The surface this binder covers is a stretch of strands and adjoining loops, with aromatic, aliphatic and charged side chains, on a DUF3630 family protein from Chitinophagaceae. The binder is a nanobody, numbered sequentially along its chain rather than by an antibody scheme.

Target sequence: MNPTLRNHVGYNEAVLDDDASYEKFHRWADVIADKLKISFTKKLDDFEALYWDFIYKGTALTLSFNIFNGISVFPSLEEKSEHFENAAIAELVDALKDADPGEA

Starting nanobody: QVQLVESGGGLVQAGGSLRLSCAASGSISGFQLIGWYRQAPGKQRELVATILNNGHTSYADSVKGRFTISRDNAKNTVYLQMNSLKPEDTAVYYCRHVVLEDDEQHAYWGQGTQVTVSS

Co-folded model of the target and the binder:
Amino acid sequence: MNPTLRNHVGYNEAVLDDDASYEKFHRWADVIADKLKISFTKKLDDFEALYWDFIYKGTALTLSFNIFNGISVFPSLEEKSEHFENAAIAELVDALKDADPGEA
Amino acid sequence: QVQLVESGGGLVQAGGSLRLSCAASGSISGFQLIGWYRQAPGKQRELVATILNNGHTSYADSVKGRFTISRDNAKNTVYLQMNSLKPEDTAVYYCRHVVLEDDEQHAYWGQGTQVTVSS
Repeated sequence: MNPTLRNHVGYNEAVLDDDASYEKFHRWADVIADKLKISFTKKLDDFEALYWDFIYKGTALTLSFNIFNGISVFPSLEEKSEHFENAAIAELVDALKDADPGEA
Repeated sequence: QVQLVESGGGLVQAGGSLRLSCAASGSISGFQLIGWYRQAPGKQRELVATILNNGHTSYADSVKGRFTISRDNAKNTVYLQMNSLKPEDTAVYYCRHVVLEDDEQHAYWGQGTQVTVSS
């Protein structure tokens, strides 16, 4: 499965799976940690929602699962620099090309 | 310590609109997830809408296109604009803040505000 980009005003979002589960989230977290050589810095686990922060290419990003929106990655900070955040998201999409988190 | 005060509930005719507010006392630092939940009589409490501190939002399918969650950081207040209300939207609405401070997760609930939509 290949990540896709979704454009917002001021930032891009990497969509990993539109229809996802808790199990797929954890598999994507493992793939991201391994392929991008990162560790998750802050984890917020709430009712049917997971938001785990990490740093990639000097940019704060969030791996997101929500029962409404599936699994995606987007910039963590409200004050965003389009250059850094968009570049990091684009590099993330390329680095995760052909990644296979497995079946949930 | 955080206290949440909801307001804006009431009785409204089907097709009408209401705007709920959830004001938080004090400063909140760290990562925040803010949501509106609702509970109808005899039903489980359900998530309606969420907003992250970075402005990213999500909605239950049953309210998508009709409800809008928003945040005013200067006022420490989150809103739920509810348009095209239906009798099935009748419930007590609760706001919830989830914060992560010093790697400890804390959650706070408001007391709830009643929304009643008559046909």

Every structure and every effect of a mutation described here is computed, not measured. Target residues are always labelled as such; all others belong to the nanobody.

## Trial 1

How does L52I, in CDR2, affect the binder compared with the starting design?

Result: It is predicted to outperform the start and becomes the running best. Isoleucine lies against target Y51 and F74, as leucine does. Nearby, T50 and H56 gain hydrogen bonds to target N66 and N69 respectively, so the different branching may seat CDR2 better.

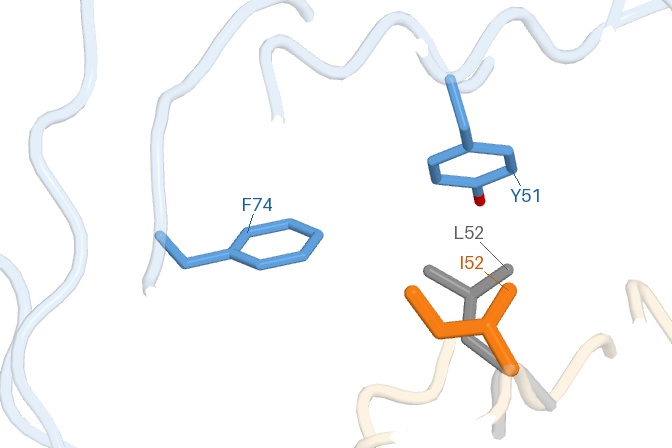
L52I beside target Y51 and F74, with the old side chain gray, the new one orange and target residues blue. The close-ups each come from a single predicted structure, whose polar contacts are dashed; the text follows the consensus of the predictions, so the two can differ.

## Trial 2

Does T50I/H56S/R96M/L100E weaken or strengthen the predicted grip?

Result: It greatly weakens the predicted grip and is dropped. The variant cannot be placed reliably, so its contacts are unknown. The mutations remove hydrogen-bonding side chains from CDR2 and, in CDR3, the R96 salt bridge to target D46 and the leucine resting on target K42, K43 and L44. No single loss can be blamed.

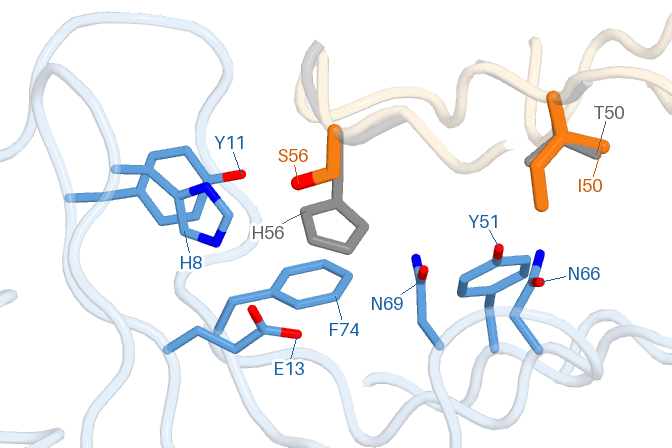
H56S and T50I overlaid on the earlier design's pose, near target Y11, N66, N69 and F74.

## Trial 3

Is the effect of Q32N/H56V/D102G on predicted affinity positive, negative or null?

Result: About null in the prediction, so the running best stays. Valine at CDR2 position 56 gives up hydrogen bonds to target Y11 and N69 but sits against target Y11 and F74, suggesting that nonpolar contact can compensate. Positions 32 and 102 make no lasting contact before or after.

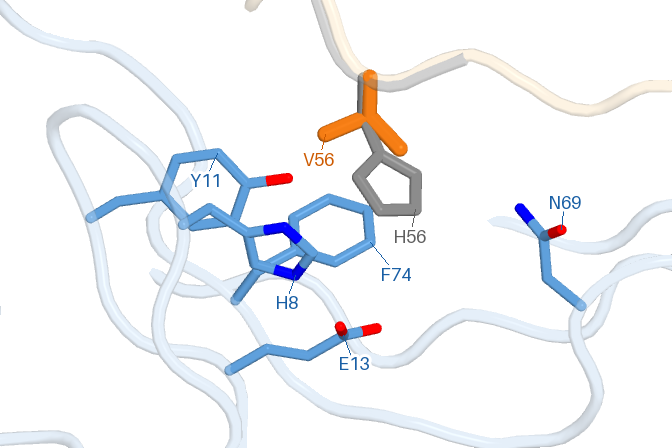
H56V with target Y11, N69 and F74.

## Trial 4

If only better predicted binding earns a place, does Y59M/V98Y/L100W qualify?

Result: It doesn't; predicted binding falls sharply, and no dependable pose emerges. In the running best, V98 and L100 of CDR3 cover the strand around target L44, while Y59 only grazes target F68. Large rings may not fit against that strand, though neither is tested alone.

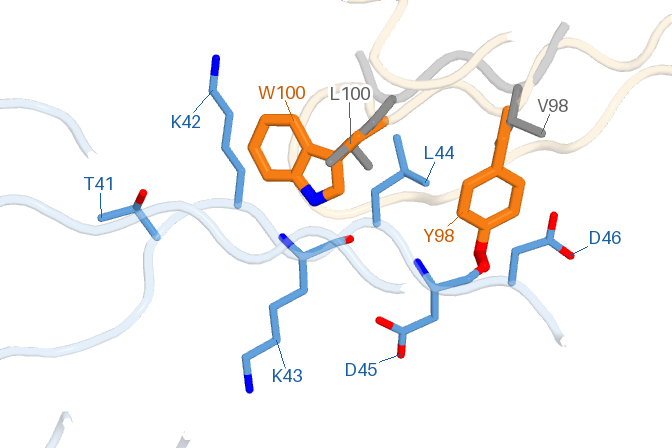
V98Y and L100W with target K42, K43, L44 and D46.

## Trial 5

How does F31R, in CDR1, compare with the running best?

Result: It probably matches it, and is not kept. Phenylalanine leans on target L44 and Y51, whereas arginine forms a salt bridge with target D53 and a hydrogen bond to target T62. The polar contacts seem worth about as much as the hydrophobic ones they replace.

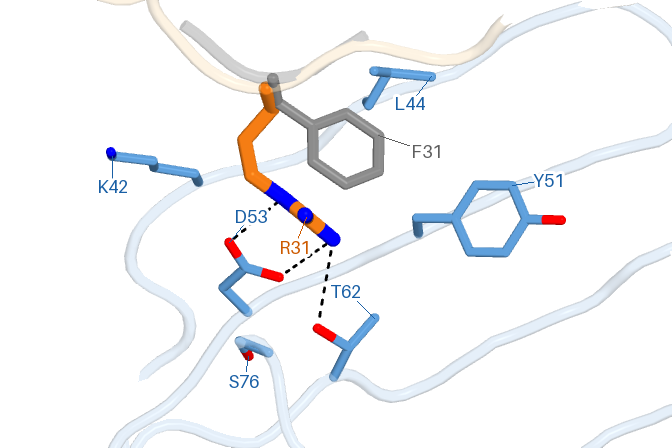
F31R among target L44, Y51, D53 and T62.

## Trial 6

Is F31L/L33G/N53S expected to loosen or tighten the binder's hold?

Result: It is expected to loosen it greatly and is discarded. L33 in CDR1 spans target L44, D46 and Y51, while glycine only brushes the first, probably leaving a hollow. L31 also loses target Y51, and position 53 stays marginal. Uncovering that tyrosine may explain the decline.

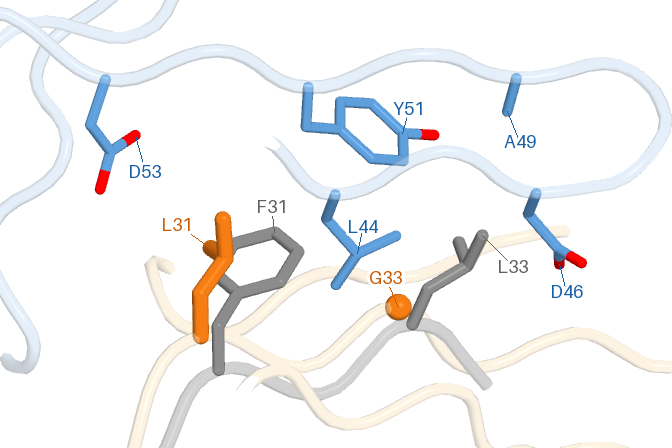
L33G and F31L with target L44, D46 and Y51.

## Trial 7

Does T50R have a positive, negative or null effect on computed affinity?

Result: Negative, as computed, so threonine stays. Arginine reaches from CDR2 to form a salt bridge with target D46 and a hydrogen bond to the backbone of target F47. However, the bonds from positions 50 and 58 to target N66, and from H56 to target N69, disappear. The long side chain may unsettle its neighbors.

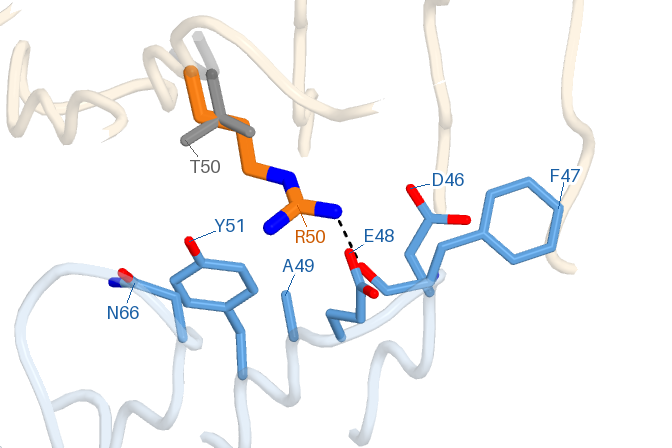
T50R with target D46, F47 and N66.

## Trial 8

On a budget reserved for predicted gains, does Q105D make the cut?

Result: It doesn't; predicted binding goes down. Both side chains hydrogen-bond from CDR3 to the backbone of target D45, so the contacts do not explain the drop. Repulsion from the acidic target D45 and D46 is one possibility.

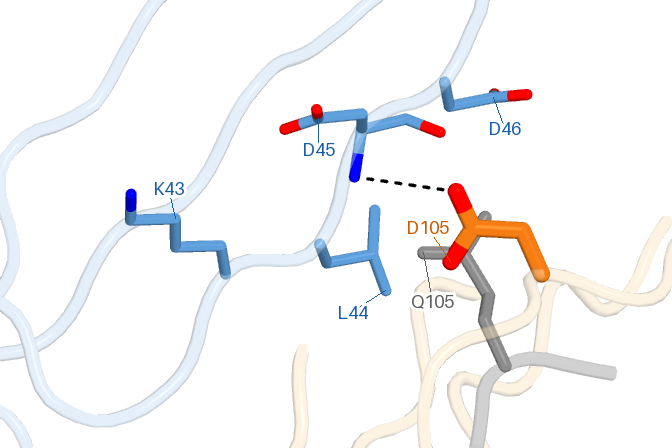
Q105D beside target L44, D45 and D46.

## Trial 9

How does L33M/S58L/R96H fare against the running best?

Result: It is predicted to do far worse and is set aside, with no trustworthy placement on the target. Histidine, shorter and mostly uncharged, is unlikely to preserve the R96 salt bridge to target D46. Leucine cannot make the S58 hydrogen bond to target N66, and methionine may disturb the fit at target Y51. Any of these could contribute.

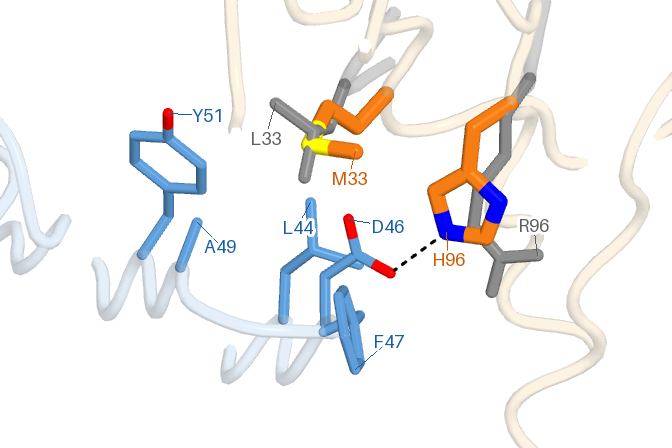
L33M and R96H with target L44, D46, F47 and Y51.

## Trial 10

Would T50I/T57Y/Y59W/R96Y weaken or strengthen the modelled grip?

Result: It severely weakens the modelled grip, leaves the pose uncertain and is not kept. The CDR2 mutations add bulk where the original residues meet target N66, F68 and N69, and tyrosine cannot supply the positive charge that R96 offers target D46. Crowding and the missing charge are both plausible causes.

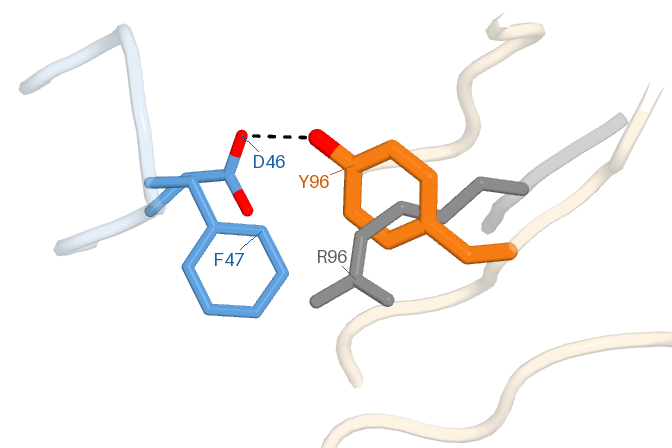
R96Y with target D46 and F47.

## Trial 11

Is the predicted effect of D103E on affinity positive, negative or null?

Result: The predicted effect is essentially null, and D103 stays. This CDR3 aspartate only skims target T41, and glutamate finds no steady partner. Keeping the same charge at the rim apparently changes little.

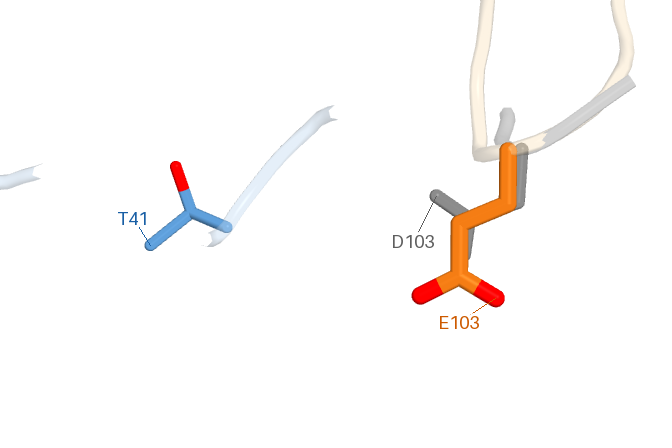
D103E near target T41.

## Trial 12

Does S58T qualify when only improved predicted binding counts?

Result: It doesn't; predicted binding declines. Serine hydrogen-bonds to target N66 and touches target F68, while threonine just rests against target N66 and N69. The bonds from T50 to target N66 and from the T57 backbone to target N69 also go, suggesting that the extra methyl group displaces this part of CDR2.

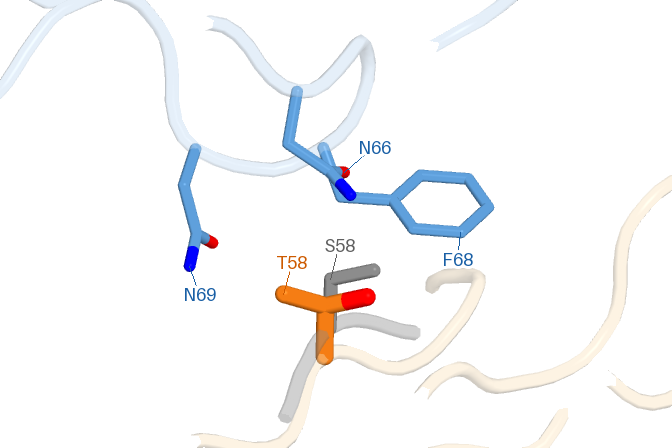
S58T with target N66, F68 and N69.

## Trial 13

How does F31R/I34A/N54G/V98A measure up to the running best?

Result: It probably outperforms it, and all four mutations are carried forward. R31 again engages target D53 and T62, and position 34 has no steady contact. G54 gives up target F74 and a bond to the backbone of target P75, while A98 keeps target D46 but leaves target L44. H56 gains contact with target E13. Since F31R alone is neutral, the smaller side chains may help the loops settle, with or without its aid.

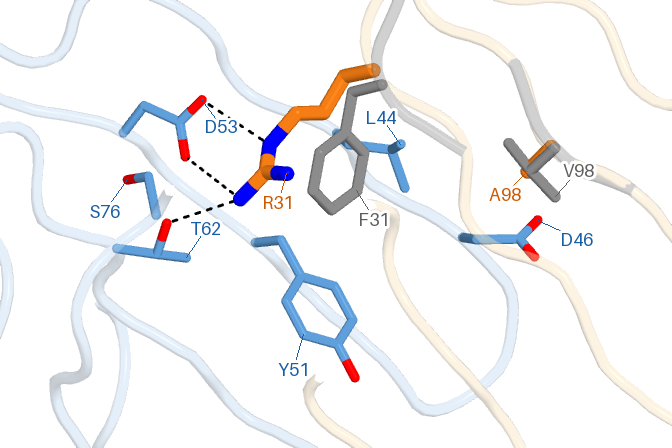
F31R and V98A with target L44, D46, Y51, D53 and T62.

## Trial 14

Does I52L/G54L/H56P/Q105I tighten or loosen the predicted hold?

Result: It loosens the predicted hold and is dropped. Proline keeps target F74 but loses the H56 hydrogen bonds to target Y11 and E13. I105 swaps a bond to the backbone of target D45 for packing, and L54 hardly reaches the target. The lost bonds may matter, as may undoing the favorable L52I.

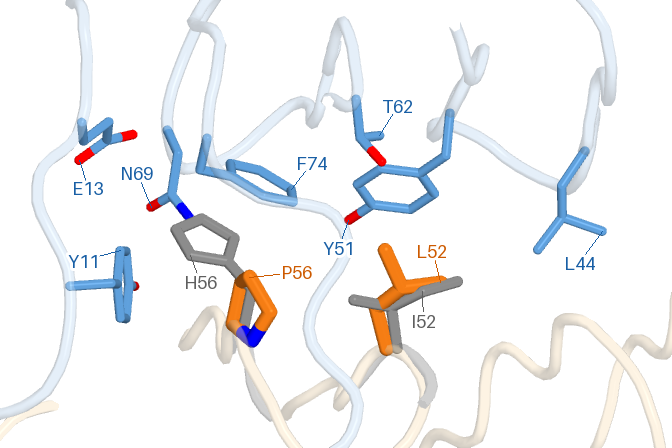
H56P and I52L with target Y11, E13, Y51 and F74.

## Trial 15

Is R31N/L33F/G55N positive, negative or null for modelled affinity?

Result: Negative, as modelled, so the running best stands. N31 reduces the salt bridge with target D53 to a hydrogen bond and loses target T62. F33 trades target D46 for target A49, N55 meets target E78, and the T57 backbone loses its bond to target N69. The new contacts apparently fail to repay the losses.

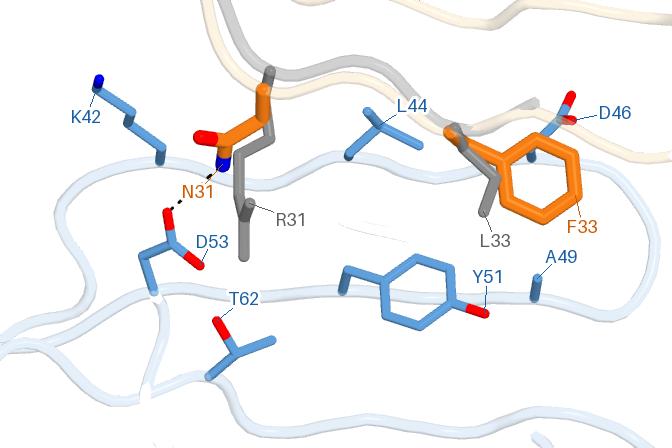
R31N and L33F with target D46, A49, Y51, D53 and T62.

## Trial 16

With room only for predicted improvements, does Q32N/N53S/A107S qualify?

Result: It qualifies; predicted binding goes up, making this the running best. In CDR3, S107 hydrogen-bonds to target D46, where alanine has no steady contact. Positions 32 and 53 remain peripheral. L33 and framework Y37 gain contact with target F47, although L33 leaves target L44 and T50 loses its bond to target N66. The hydroxyl at 107 is a plausible cause, but no variant isolates it.

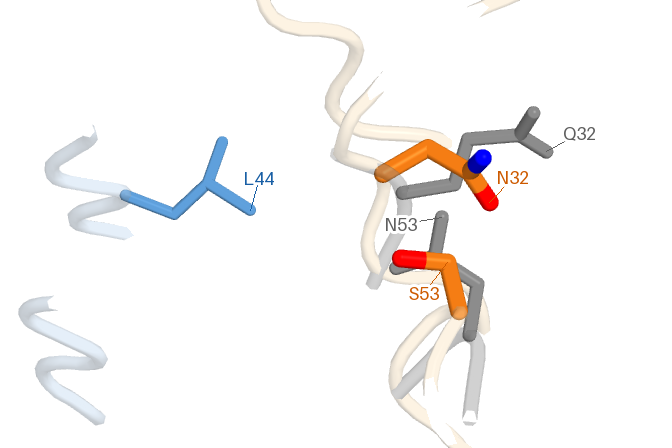
Q32N and N53S, shown with target L44.

## Trial 17

How does H56V/V99I/E101R affect the binder relative to the running best?

Result: It probably matches it, and is not adopted. Valine keeps the contacts with target Y11 and F74 while losing the hydrogen bond to target E13, again suggesting that packing can suffice here. CDR3 positions 99 and 101 have no stable target partner in either design.

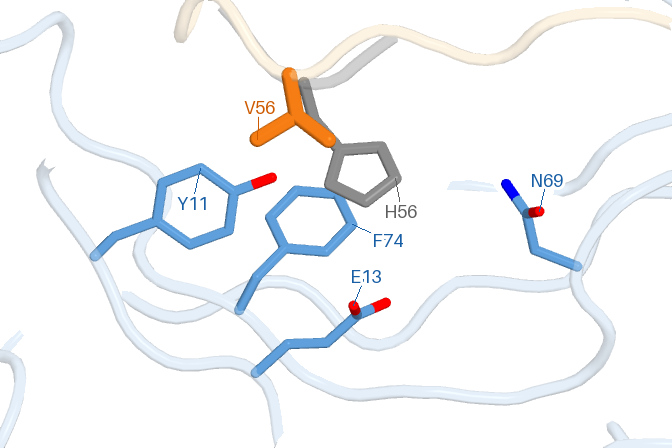
H56V with target Y11, E13 and F74.

## Trial 18

Does A34I/Y59I/A98P weaken or strengthen the computed grip?

Result: It greatly weakens the computed grip and is discarded. Position 98 still meets target D46 and position 59 still grazes target F68, but L33 and framework L47 lose target F47, and position 34 no longer brushes it. Proline's rigid backbone or the restored bulk at 34 may shift the binding face; the contacts do not settle the cause.

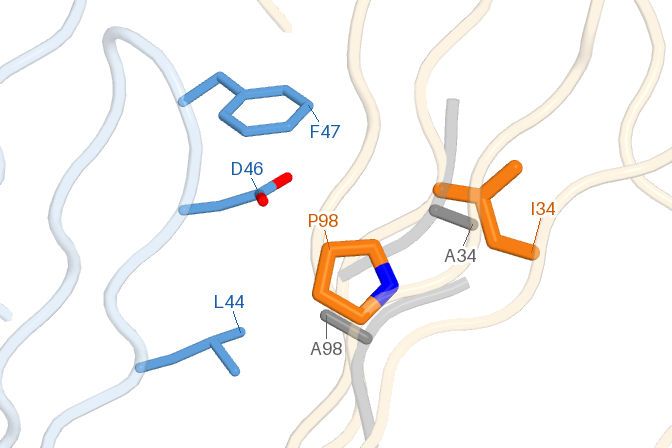
A98P and A34I with target L44, D46 and F47.

## What does this target want from a binder?

The best design overall comes from trial 16. It carries F31R/Q32N/I34A/L52I/N53S/N54G/V98A/A107S, has a confidently modelled interface and is predicted to be far better than the start.

Final nanobody: QVQLVESGGGLVQAGGSLRLSCAASGSISGRNLAGWYRQAPGKQRELVATIISGGHTSYADSVKGRFTISRDNAKNTVYLQMNSLKPEDTAVYYCRHAVLEDDEQHSYWGQGTQVTVSS

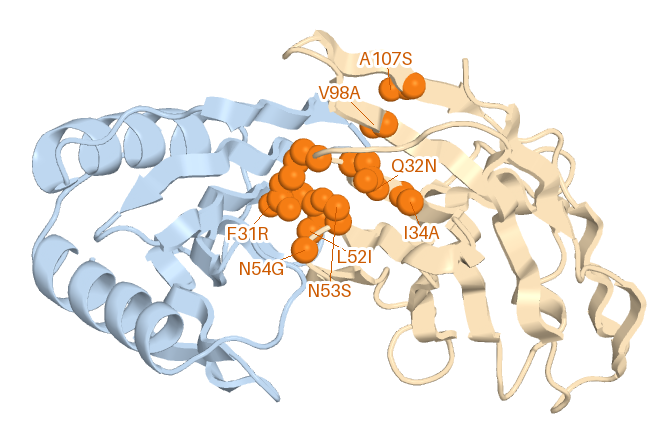
The whole final complex, with the target pale blue, the binder pale orange and side chains that differ from the start as orange spheres.

The predictions favor surrounding target D46 with a positive charge and hydrogen-bond donors, supplied by R96, Q105 and S107. They also favor nonpolar cover for the target's rings: L33, Y37 and L47 around target F47, L47 and A60 on target F68, and isoleucine rather than leucine at 52 against target Y51 and F74. L100 covers target K42 and L44. Every variant replacing L33, R96 or L100 fares worse, though always with other mutations present.

Some positions allow a choice. Position 31 accepts phenylalanine for packing or arginine for pairing with target D53, and position 56 appears to accept histidine or valine against target Y11 and F74. Small residues at 34, 54 and 98 are favored as a group, alongside R31.

The predictions argue most directly against arginine at 50, threonine at 58 and aspartate at 105, each unfavorable alone. Combined mutations also suggest avoiding tyrosine or proline at 98, glutamate or tryptophan at 100, and loss of the positive charge at 96.